# Side-chain swaps in a nanobody against a RelE/StbE toxin

The target is a bacterial type II toxin-antitoxin system mRNA interferase toxin of the RelE/StbE family.

Target sequence: MWQVLFTEKSEQEIKSSIKKGDISEDDMRVISIWIKQVKKHGPESLGQNSNWNDHALDRQWSGHRASNYSFNGRIIYRVDGKKIIVKVVRITPDHDYS

Starting nanobody, numbered sequentially rather than by an antibody scheme: EVQLVESGGGLVQPGGSLRLSCAASGFTSNLAEIAWFRQAPGKEREGVSGISPLFGLTYYADSVKGRFTISSDNAKNTVYLQMNSLRPEDTAVYYCARSDEFVYGLLSPEDLDYWGKGTLVTVSS

Here is the predicted structure of the unmutated complex.
Amino acid sequence: MWQVLFTEKSEQEIKSSIKKGDISEDDMRVISIWIKQVKKHGPESLGQNSNWNDHALDRQWSGHRASNYSFNGRIIYRVDGKKIIVKVVRITPDHDYS
Amino acid sequence: EVQLVESGGGLVQPGGSLRLSCAASGFTSNLAEIAWFRQAPGKEREGVSGISPLFGLTYYADSVKGRFTISSDNAKNTVYLQMNSLRPEDTAVYYCARSDEFVYGLLSPEDLDYWGKGTLVTVSS
């Protein structure tokens, strides 16, 4: 079974975003579905549903991947063995992950 | 290996209070939905309260809002249910349970992956 870990920074970002209204109830449900999917079936399974738009990142995020939890909301993570380490959960413009 | 152990049940008079504890051990993920359920004789197990540490959210069944408070102590890996203004209809076996996934709102029994053995709460004159 895969292990999903959130960095302290990403946890604080999630809580702050909920307080600001940047992560809605529907977004929280989608994030939890993403977590369940990768825990049970691994990160490669995200490619089975095009709505995740899961893809590798480059430049300063080389070695990381992104999935969509909403139109503008992104989960940025990396894979380390059987661990998935979530670094960023926030609203970003398309193609701007800085 | 994972383990959930409830404590704090007992006999109390109507209007009284009890504090239930759920000690968790063996879990390696910082992802957990932890919930309290209860089952009265002849009834289905029902959700009472839940806590989502990742999202900083708490949930309550309508029947316990304003009387029960869920909280957690991450240093002790323990979740608490403070039950105030207890009524005879609160008499039940109370179970602590954990899900490996977030479900917004109060959890259903089908959402839980791990269960404690339960602690009896009796509210009677």

Every structure and binding effect described here is a computed prediction, not a measurement.

## G56A

Predicted binding is reduced by G56A. In the nanobody's CDR2, Gly56 only grazes the target's Lys15, yet with alanine the complex cannot be placed reliably. So faint a contact explains little, though the loop may need a backbone shape that glycine adopts more easily. The starting sequence remains the working design.

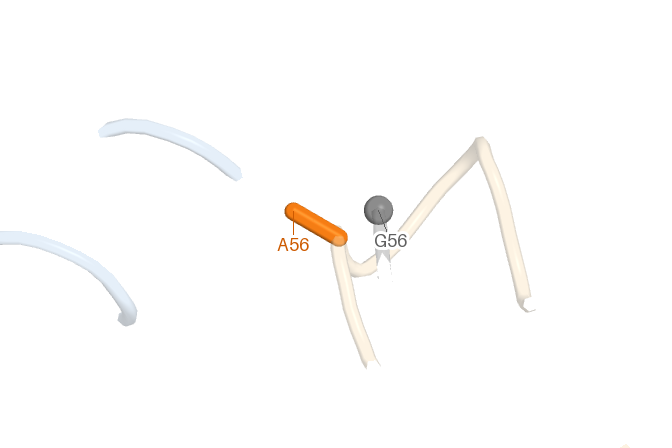
Close-up of G56A, with no target residue near enough to draw; in the close-ups, old side chains are gray, new ones orange and target residues blue. Here and below, any dashes link polar atoms that lie close in one sampled model; the text counts only contacts that most of the models share.

## T28V + P53E + D100E

With T28V + P53E + D100E, predicted binding is essentially unchanged. Val28 in CDR1 makes a backbone hydrogen bond to the target's Gln3, which threonine only brushed. Glu53 in CDR2 preserves proline's backbone bond to the target's Lys15. Glu100 in CDR3 keeps the backbone bond to the target's Lys39 and adds a salt bridge with it. The added contacts bring no net gain, and the swaps are set aside.

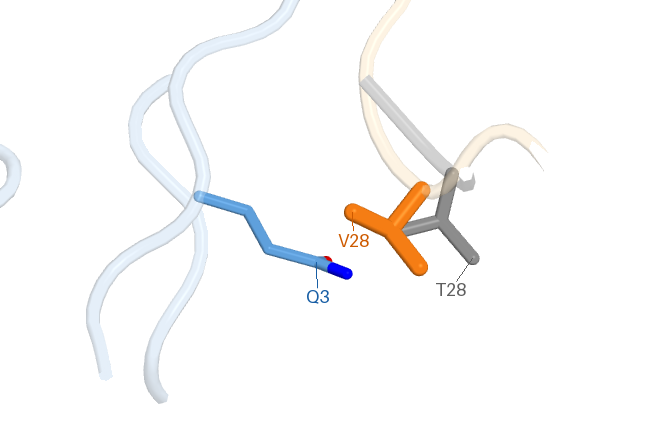
T28V beside the target's Gln3.

## F55S

F55S reduces predicted binding. Phe55 in CDR2 lies against a hydrophobic patch formed by the target's helical residues Ile14, Ile18, Met28 and Ile31. With serine, no dependable binding arrangement emerges, probably because a small polar side chain cannot cover that surface. Phenylalanine stays.

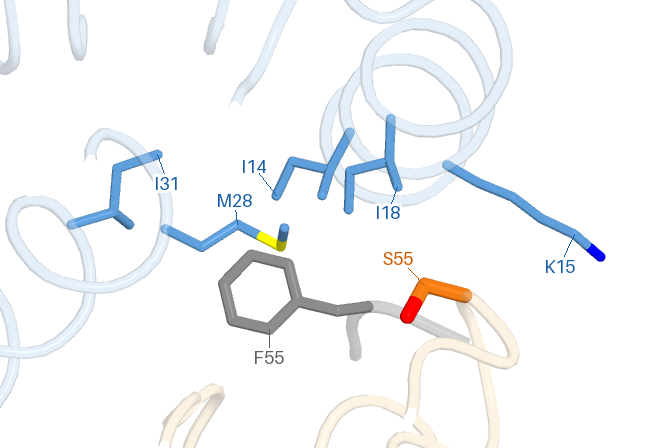
F55S among the target's Ile14, Lys15, Ile18, Met28 and Ile31.

## N30G

Predicted binding is improved by N30G. Asn30 in CDR1 has no stable partner, whereas Gly30 forms a backbone-to-backbone hydrogen bond with Val4 in a target strand. Glycine's flexibility may let the loop approach that strand.

The nanobody's Thr28 also gains a hydrogen bond to the target's Lys39, although its Arg98 comes near that same positive charge. Its Leu31 trades the target's Phe6 for Ser32, and its Tyr104 loses a hydrogen bond to the target's Glu25 and contact with Met28. This becomes the working design.

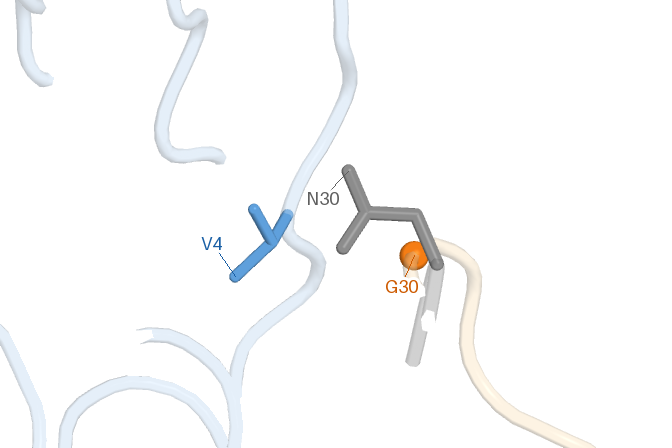
N30G near the target's Val4, with the old binder laid onto the new pose.

## L54G + F102L

L54G + F102L greatly reduces predicted binding. Leu54 in CDR2 had rested on the target's Phe6 and Ile14, and Phe102 in CDR3 on the target's Met28; now the nanobody's placement is uncertain. Both swaps remove nonpolar surface, a plausible cause, but their effects cannot be separated. Neither is kept.

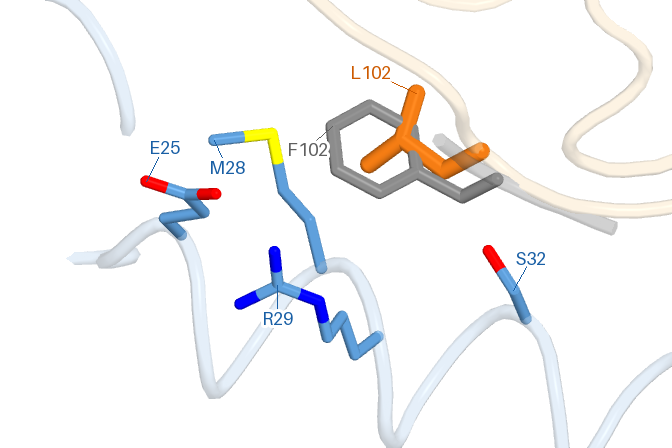
F102L with the target's Glu25, Met28, Arg29 and Ser32, the variant laid onto the earlier pose.

## S29M

Predicted binding is improved with S29M. Ser29 in CDR1 had touched the target's Leu5 and made hydrogen bonds to the Val4 backbone and Lys39, while Met29 has no lasting target contact. The nanobody's Gly30 loses its bond to the target strand, and its Thr28 lets go of the target's Met1 and Lys39.

In exchange, the nanobody's Leu31 settles against the target's Val4 and Phe6, and its Asp100 forms a salt bridge with the target's Lys36. Methionine seems to act indirectly, perhaps by reshaping the loop, and it joins the working design.

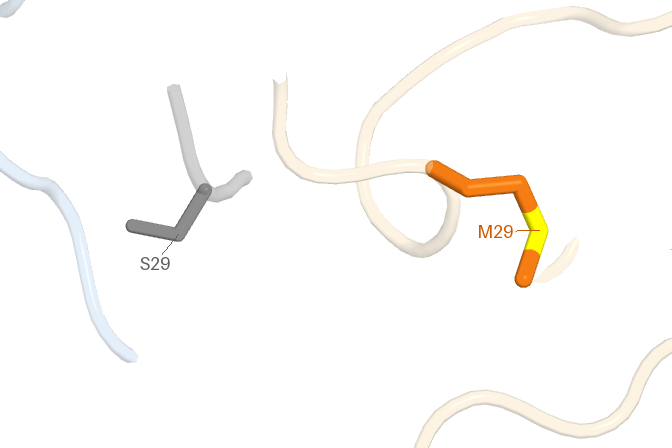
S29M, with the old binder laid onto the new pose and no target residue near enough to draw.

## L54I

L54I leaves predicted binding reduced. Isoleucine meets the same target residues as leucine, Phe6 and Ile14, so the contacts alone do not explain the loss. Branching closer to the backbone may fit this site less well. Leu54 is retained.

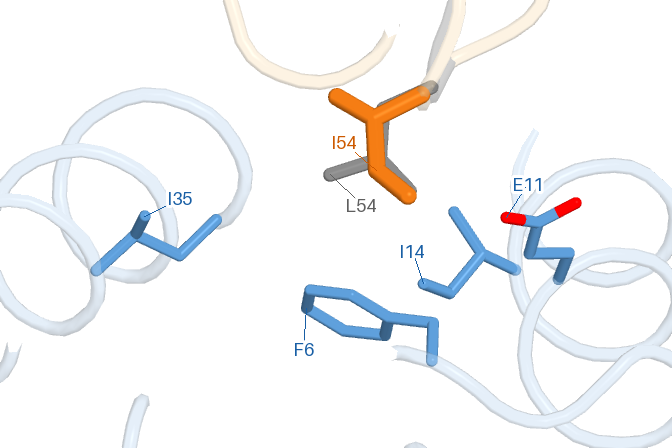
L54I with the target's Phe6, Glu11, Ile14 and Ile35.

## L54V + F55L + F102Y

Predicted binding is sharply reduced by L54V + F55L + F102Y, and the model finds no convincing complex. The CDR2 swaps shrink both side chains covering the target's hydrophobic surface around Ile14. Tyrosine adds a hydroxyl to the CDR3 ring that lay against the target's Met28 and Arg29. Any of these could contribute, and all are discarded.

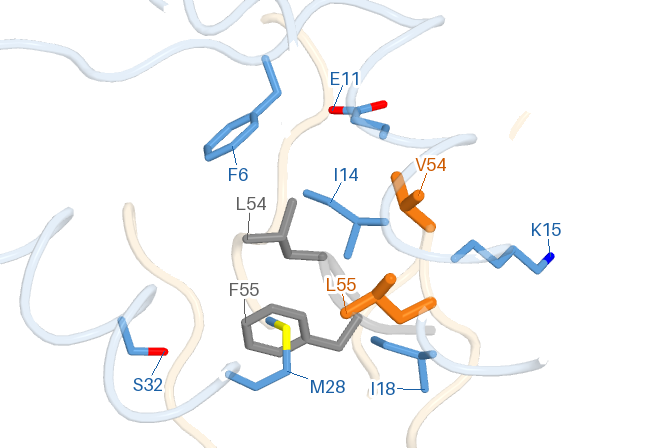
F55L and L54V with the target's Phe6, Glu11, Ile14, Lys15, Ile18, Met28 and Ser32.

## Y104G + D111E

Y104G + D111E improves predicted binding. In CDR3, Tyr104 had leaned on the target's Glu25, which Gly104 scarcely reaches, while the nanobody's Phe102 now gains contact with that glutamate. Neither aspartate nor glutamate at 111 engages the target steadily. Removing the tyrosine may give Phe102 room, but neither swap is tested alone. Both enter the working design.

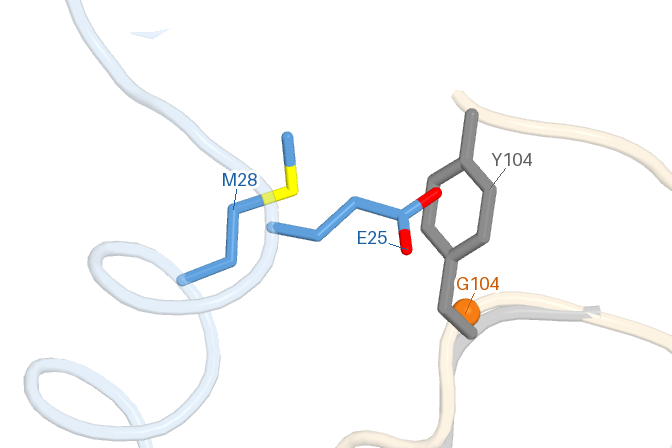
Y104G beside the target's Glu25 and Met28.

## D100L

Predicted binding is reduced with D100L. The nanobody's Asp100 lies against the target's Lys36 and forms a salt bridge with it, whereas leucine finds no steady partner. Losing the charge pair is the likely cost, so aspartate stays.

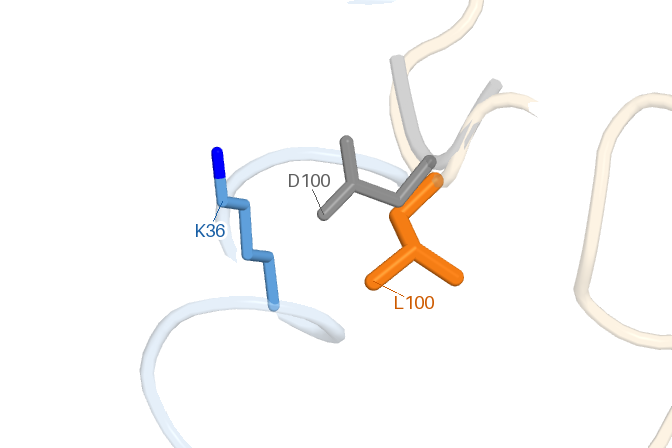
D100L near the target's Lys36.

## S99V

S99V also reduces predicted binding. Neither serine nor valine at this CDR3 position has a persistent target contact, so the interface offers no direct explanation. A branched side chain might disturb the loop that presents the neighbouring acidic residues. Ser99 remains.

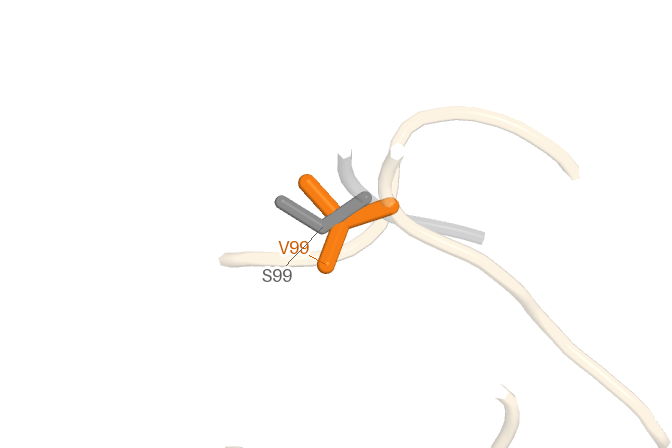
S99V, with no target residue near enough to draw.

## L54Y + G56D

With L54Y + G56D, predicted binding is greatly reduced, and the binding geometry becomes unreliable. Tyrosine puts a bulky ring where leucine met the target's Phe6 and Ile14. Aspartate might in principle pair with the target's nearby Lys15, but it replaces a glycine where even alanine was unfavorable. Either swap could disrupt CDR2, and neither is adopted.

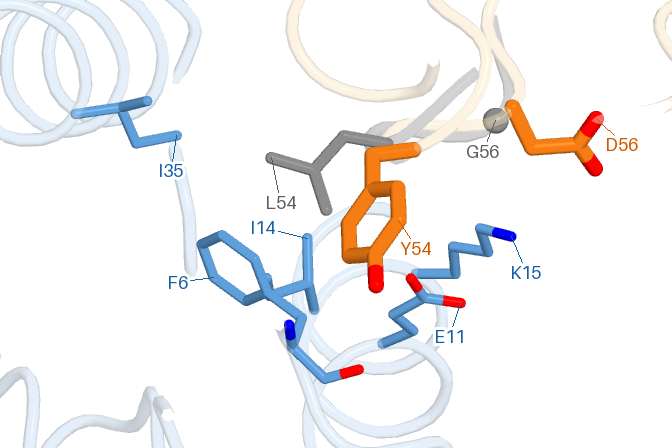
L54Y and G56D with the target's Phe6, Glu11, Ile14, Lys15 and Ile35, the variant laid onto the earlier pose.

## P53E + F55Y + G104K

Predicted binding is much reduced by P53E + F55Y + G104K, with no trustworthy fit to the target. Pro53 and Gly104 had only skimmed the target's Lys15 and Glu25, respectively, and Glu53 was tolerated in an earlier combination. Suspicion falls on bringing a hydroxyl to Phe55's hydrophobic site or restoring bulk at 104, though neither is isolated. The working design stands.

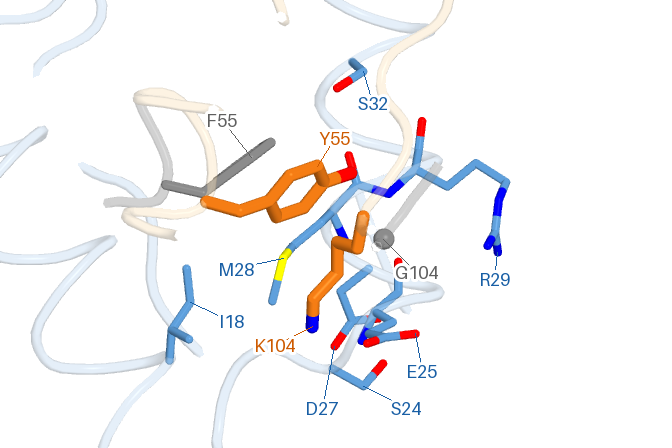
F55Y and G104K with target residues including Ile18, Glu25, Asp27 and Met28, the variant laid onto the earlier pose.

## L54K

L54K strongly reduces predicted binding. Lysine forms a salt bridge with the target's Glu11 but gives up leucine's contacts with Phe6 and Ile14, and the nanobody shifts. Its Phe55 leaves the target's Ile18 and Ile31 for Phe6, and its Leu31 loses the target's Val4. New contacts from its Leu57 to the target's Ile18 and from its Phe102 to the target's Ser32 apparently cannot compensate. The charge pair seems a poor trade for the hydrophobic fit, and leucine stays.

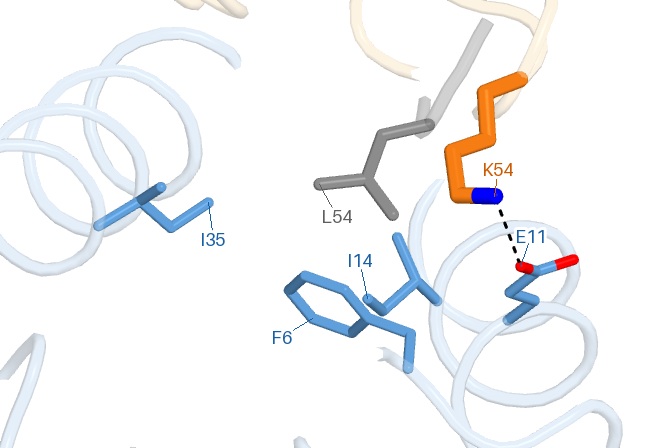
L54K with the target's Phe6, Glu11, Ile14 and Ile35.

## M29S

Predicted binding is greatly reduced by the reversion M29S. Serine brushes the target's Val4, where methionine had no steady contact. The nanobody's Thr28 picks up the target's Gln3, but its Leu31 moves from the target's Val4 to Ile35, and its Asp100 loses the salt bridge to the target's Lys36. These losses undo gains that came with S29M, supporting an indirect role for Met29, which is retained.

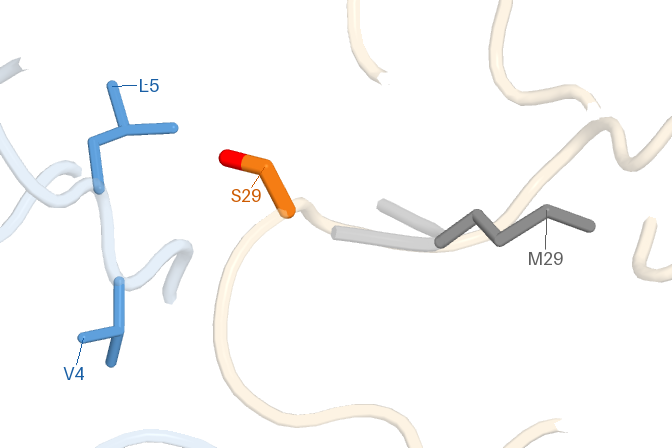
M29S near the target's Val4 and Leu5, with the old binder laid onto the new pose.

## G30K + D100E + L112Y

G30K + D100E + L112Y improves predicted binding. Gly30 no longer had a steady contact, whereas Lys30 reaches the target's Glu11 and forms a salt bridge. Unlike Lys54, it does so without sacrificing a hydrophobic anchor. Lengthening the acid at 100 moves its salt bridge from the target's Lys36 to Lys39, while position 112 in CDR3 has no stable target contact before or after.

The nanobody's Glu101 also comes to rest against the target's Ile33 and Lys36, and its Phe102 gains a backbone hydrogen bond to the target's Ser32. Credit cannot be assigned to one swap, and all three pass into the working design.

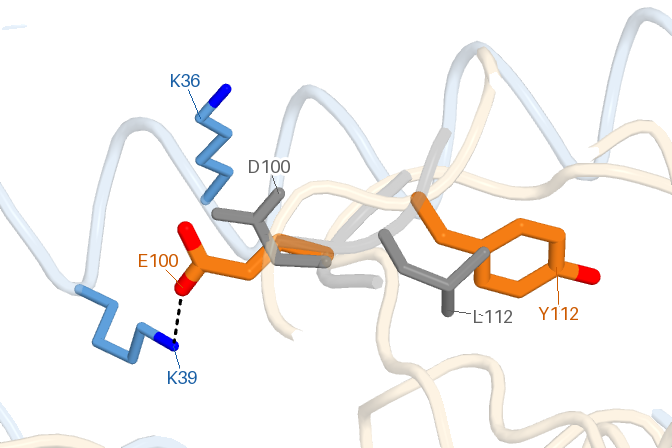
D100E and L112Y, with the target's Lys36 and Lys39.

## E101Y + F102W

Predicted binding is sharply reduced with E101Y + F102W. In CDR3, Tyr101 still touches the target's Lys36 but loses glutamate's salt bridge and its contact with Ile33. Trp102 covers the target's Glu25, Met28 and Arg29 as phenylalanine did, but lacks the backbone bond to Ser32. The larger rings appear not to repay these losses, and both swaps are dropped.

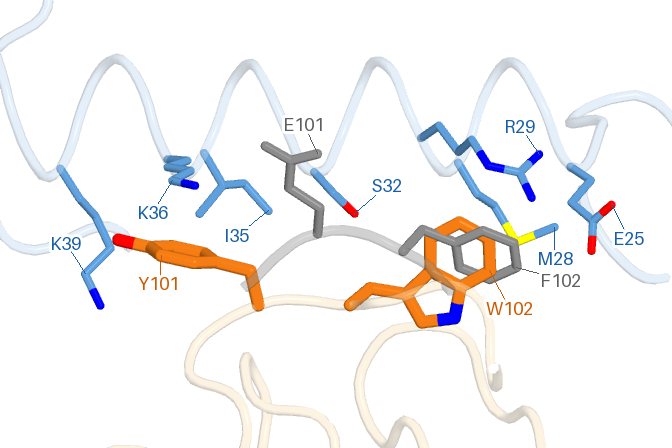
F102W and E101Y with target residues including Glu25, Met28, Arg29, Ser32 and Lys36.

## The final design and what the target wants

The best design overall comes from G30K + D100E + L112Y. Relative to the start it carries S29M + N30K + D100E + Y104G + D111E + L112Y. Its predicted binding is greatly improved, and its interface is modelled with confidence.

Final sequence: EVQLVESGGGLVQPGGSLRLSCAASGFTMKLAEIAWFRQAPGKEREGVSGISPLFGLTYYADSVKGRFTISSDNAKNTVYLQMNSLRPEDTAVYYCARSEEFVGGLLSPEEYDYWGKGTLVTVSS

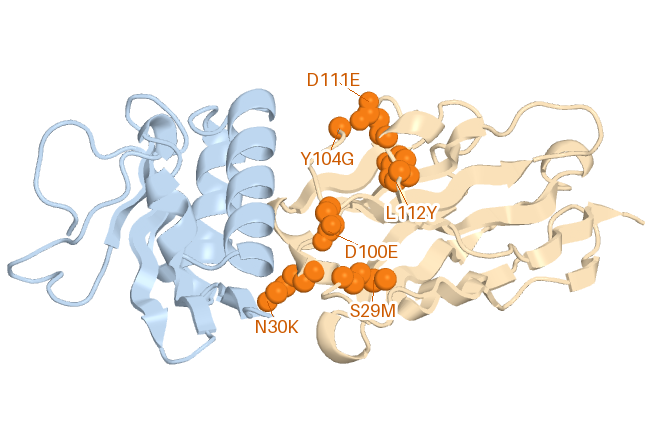
The final complex, with the target pale blue, the binder pale orange and side chains that differ from the start as orange spheres.

The predictions favor a closely fitted hydrophobic core. The nanobody's Leu31 covers the target's Val4 and Phe6, its Leu54 the target's Phe6 and Ile14, and its Phe55 the target's Ile14, Ile18, Met28 and Ile31. Its Leu57 and Phe102 both meet the target's Met28, with Phe102 extending to the target's Glu25 and Arg29. Every design that replaces Leu54, Phe55 or Phe102 fares worse, although Phe102 is never changed alone.

Around that core, the predictions favor complementary charges: lysine at nanobody position 30 for the target's Glu11, and acidic residues at 100 and 101 for the target's Lys39 and Lys36. They also favor keeping the nanobody's Met29, Gly56 and Ser99, probably for loop shape, and they accept glycine at 104. They argue against shrinking or enlarging the hydrophobic anchors, neutralizing the CDR3 acids, or gaining a salt bridge at the expense of the core.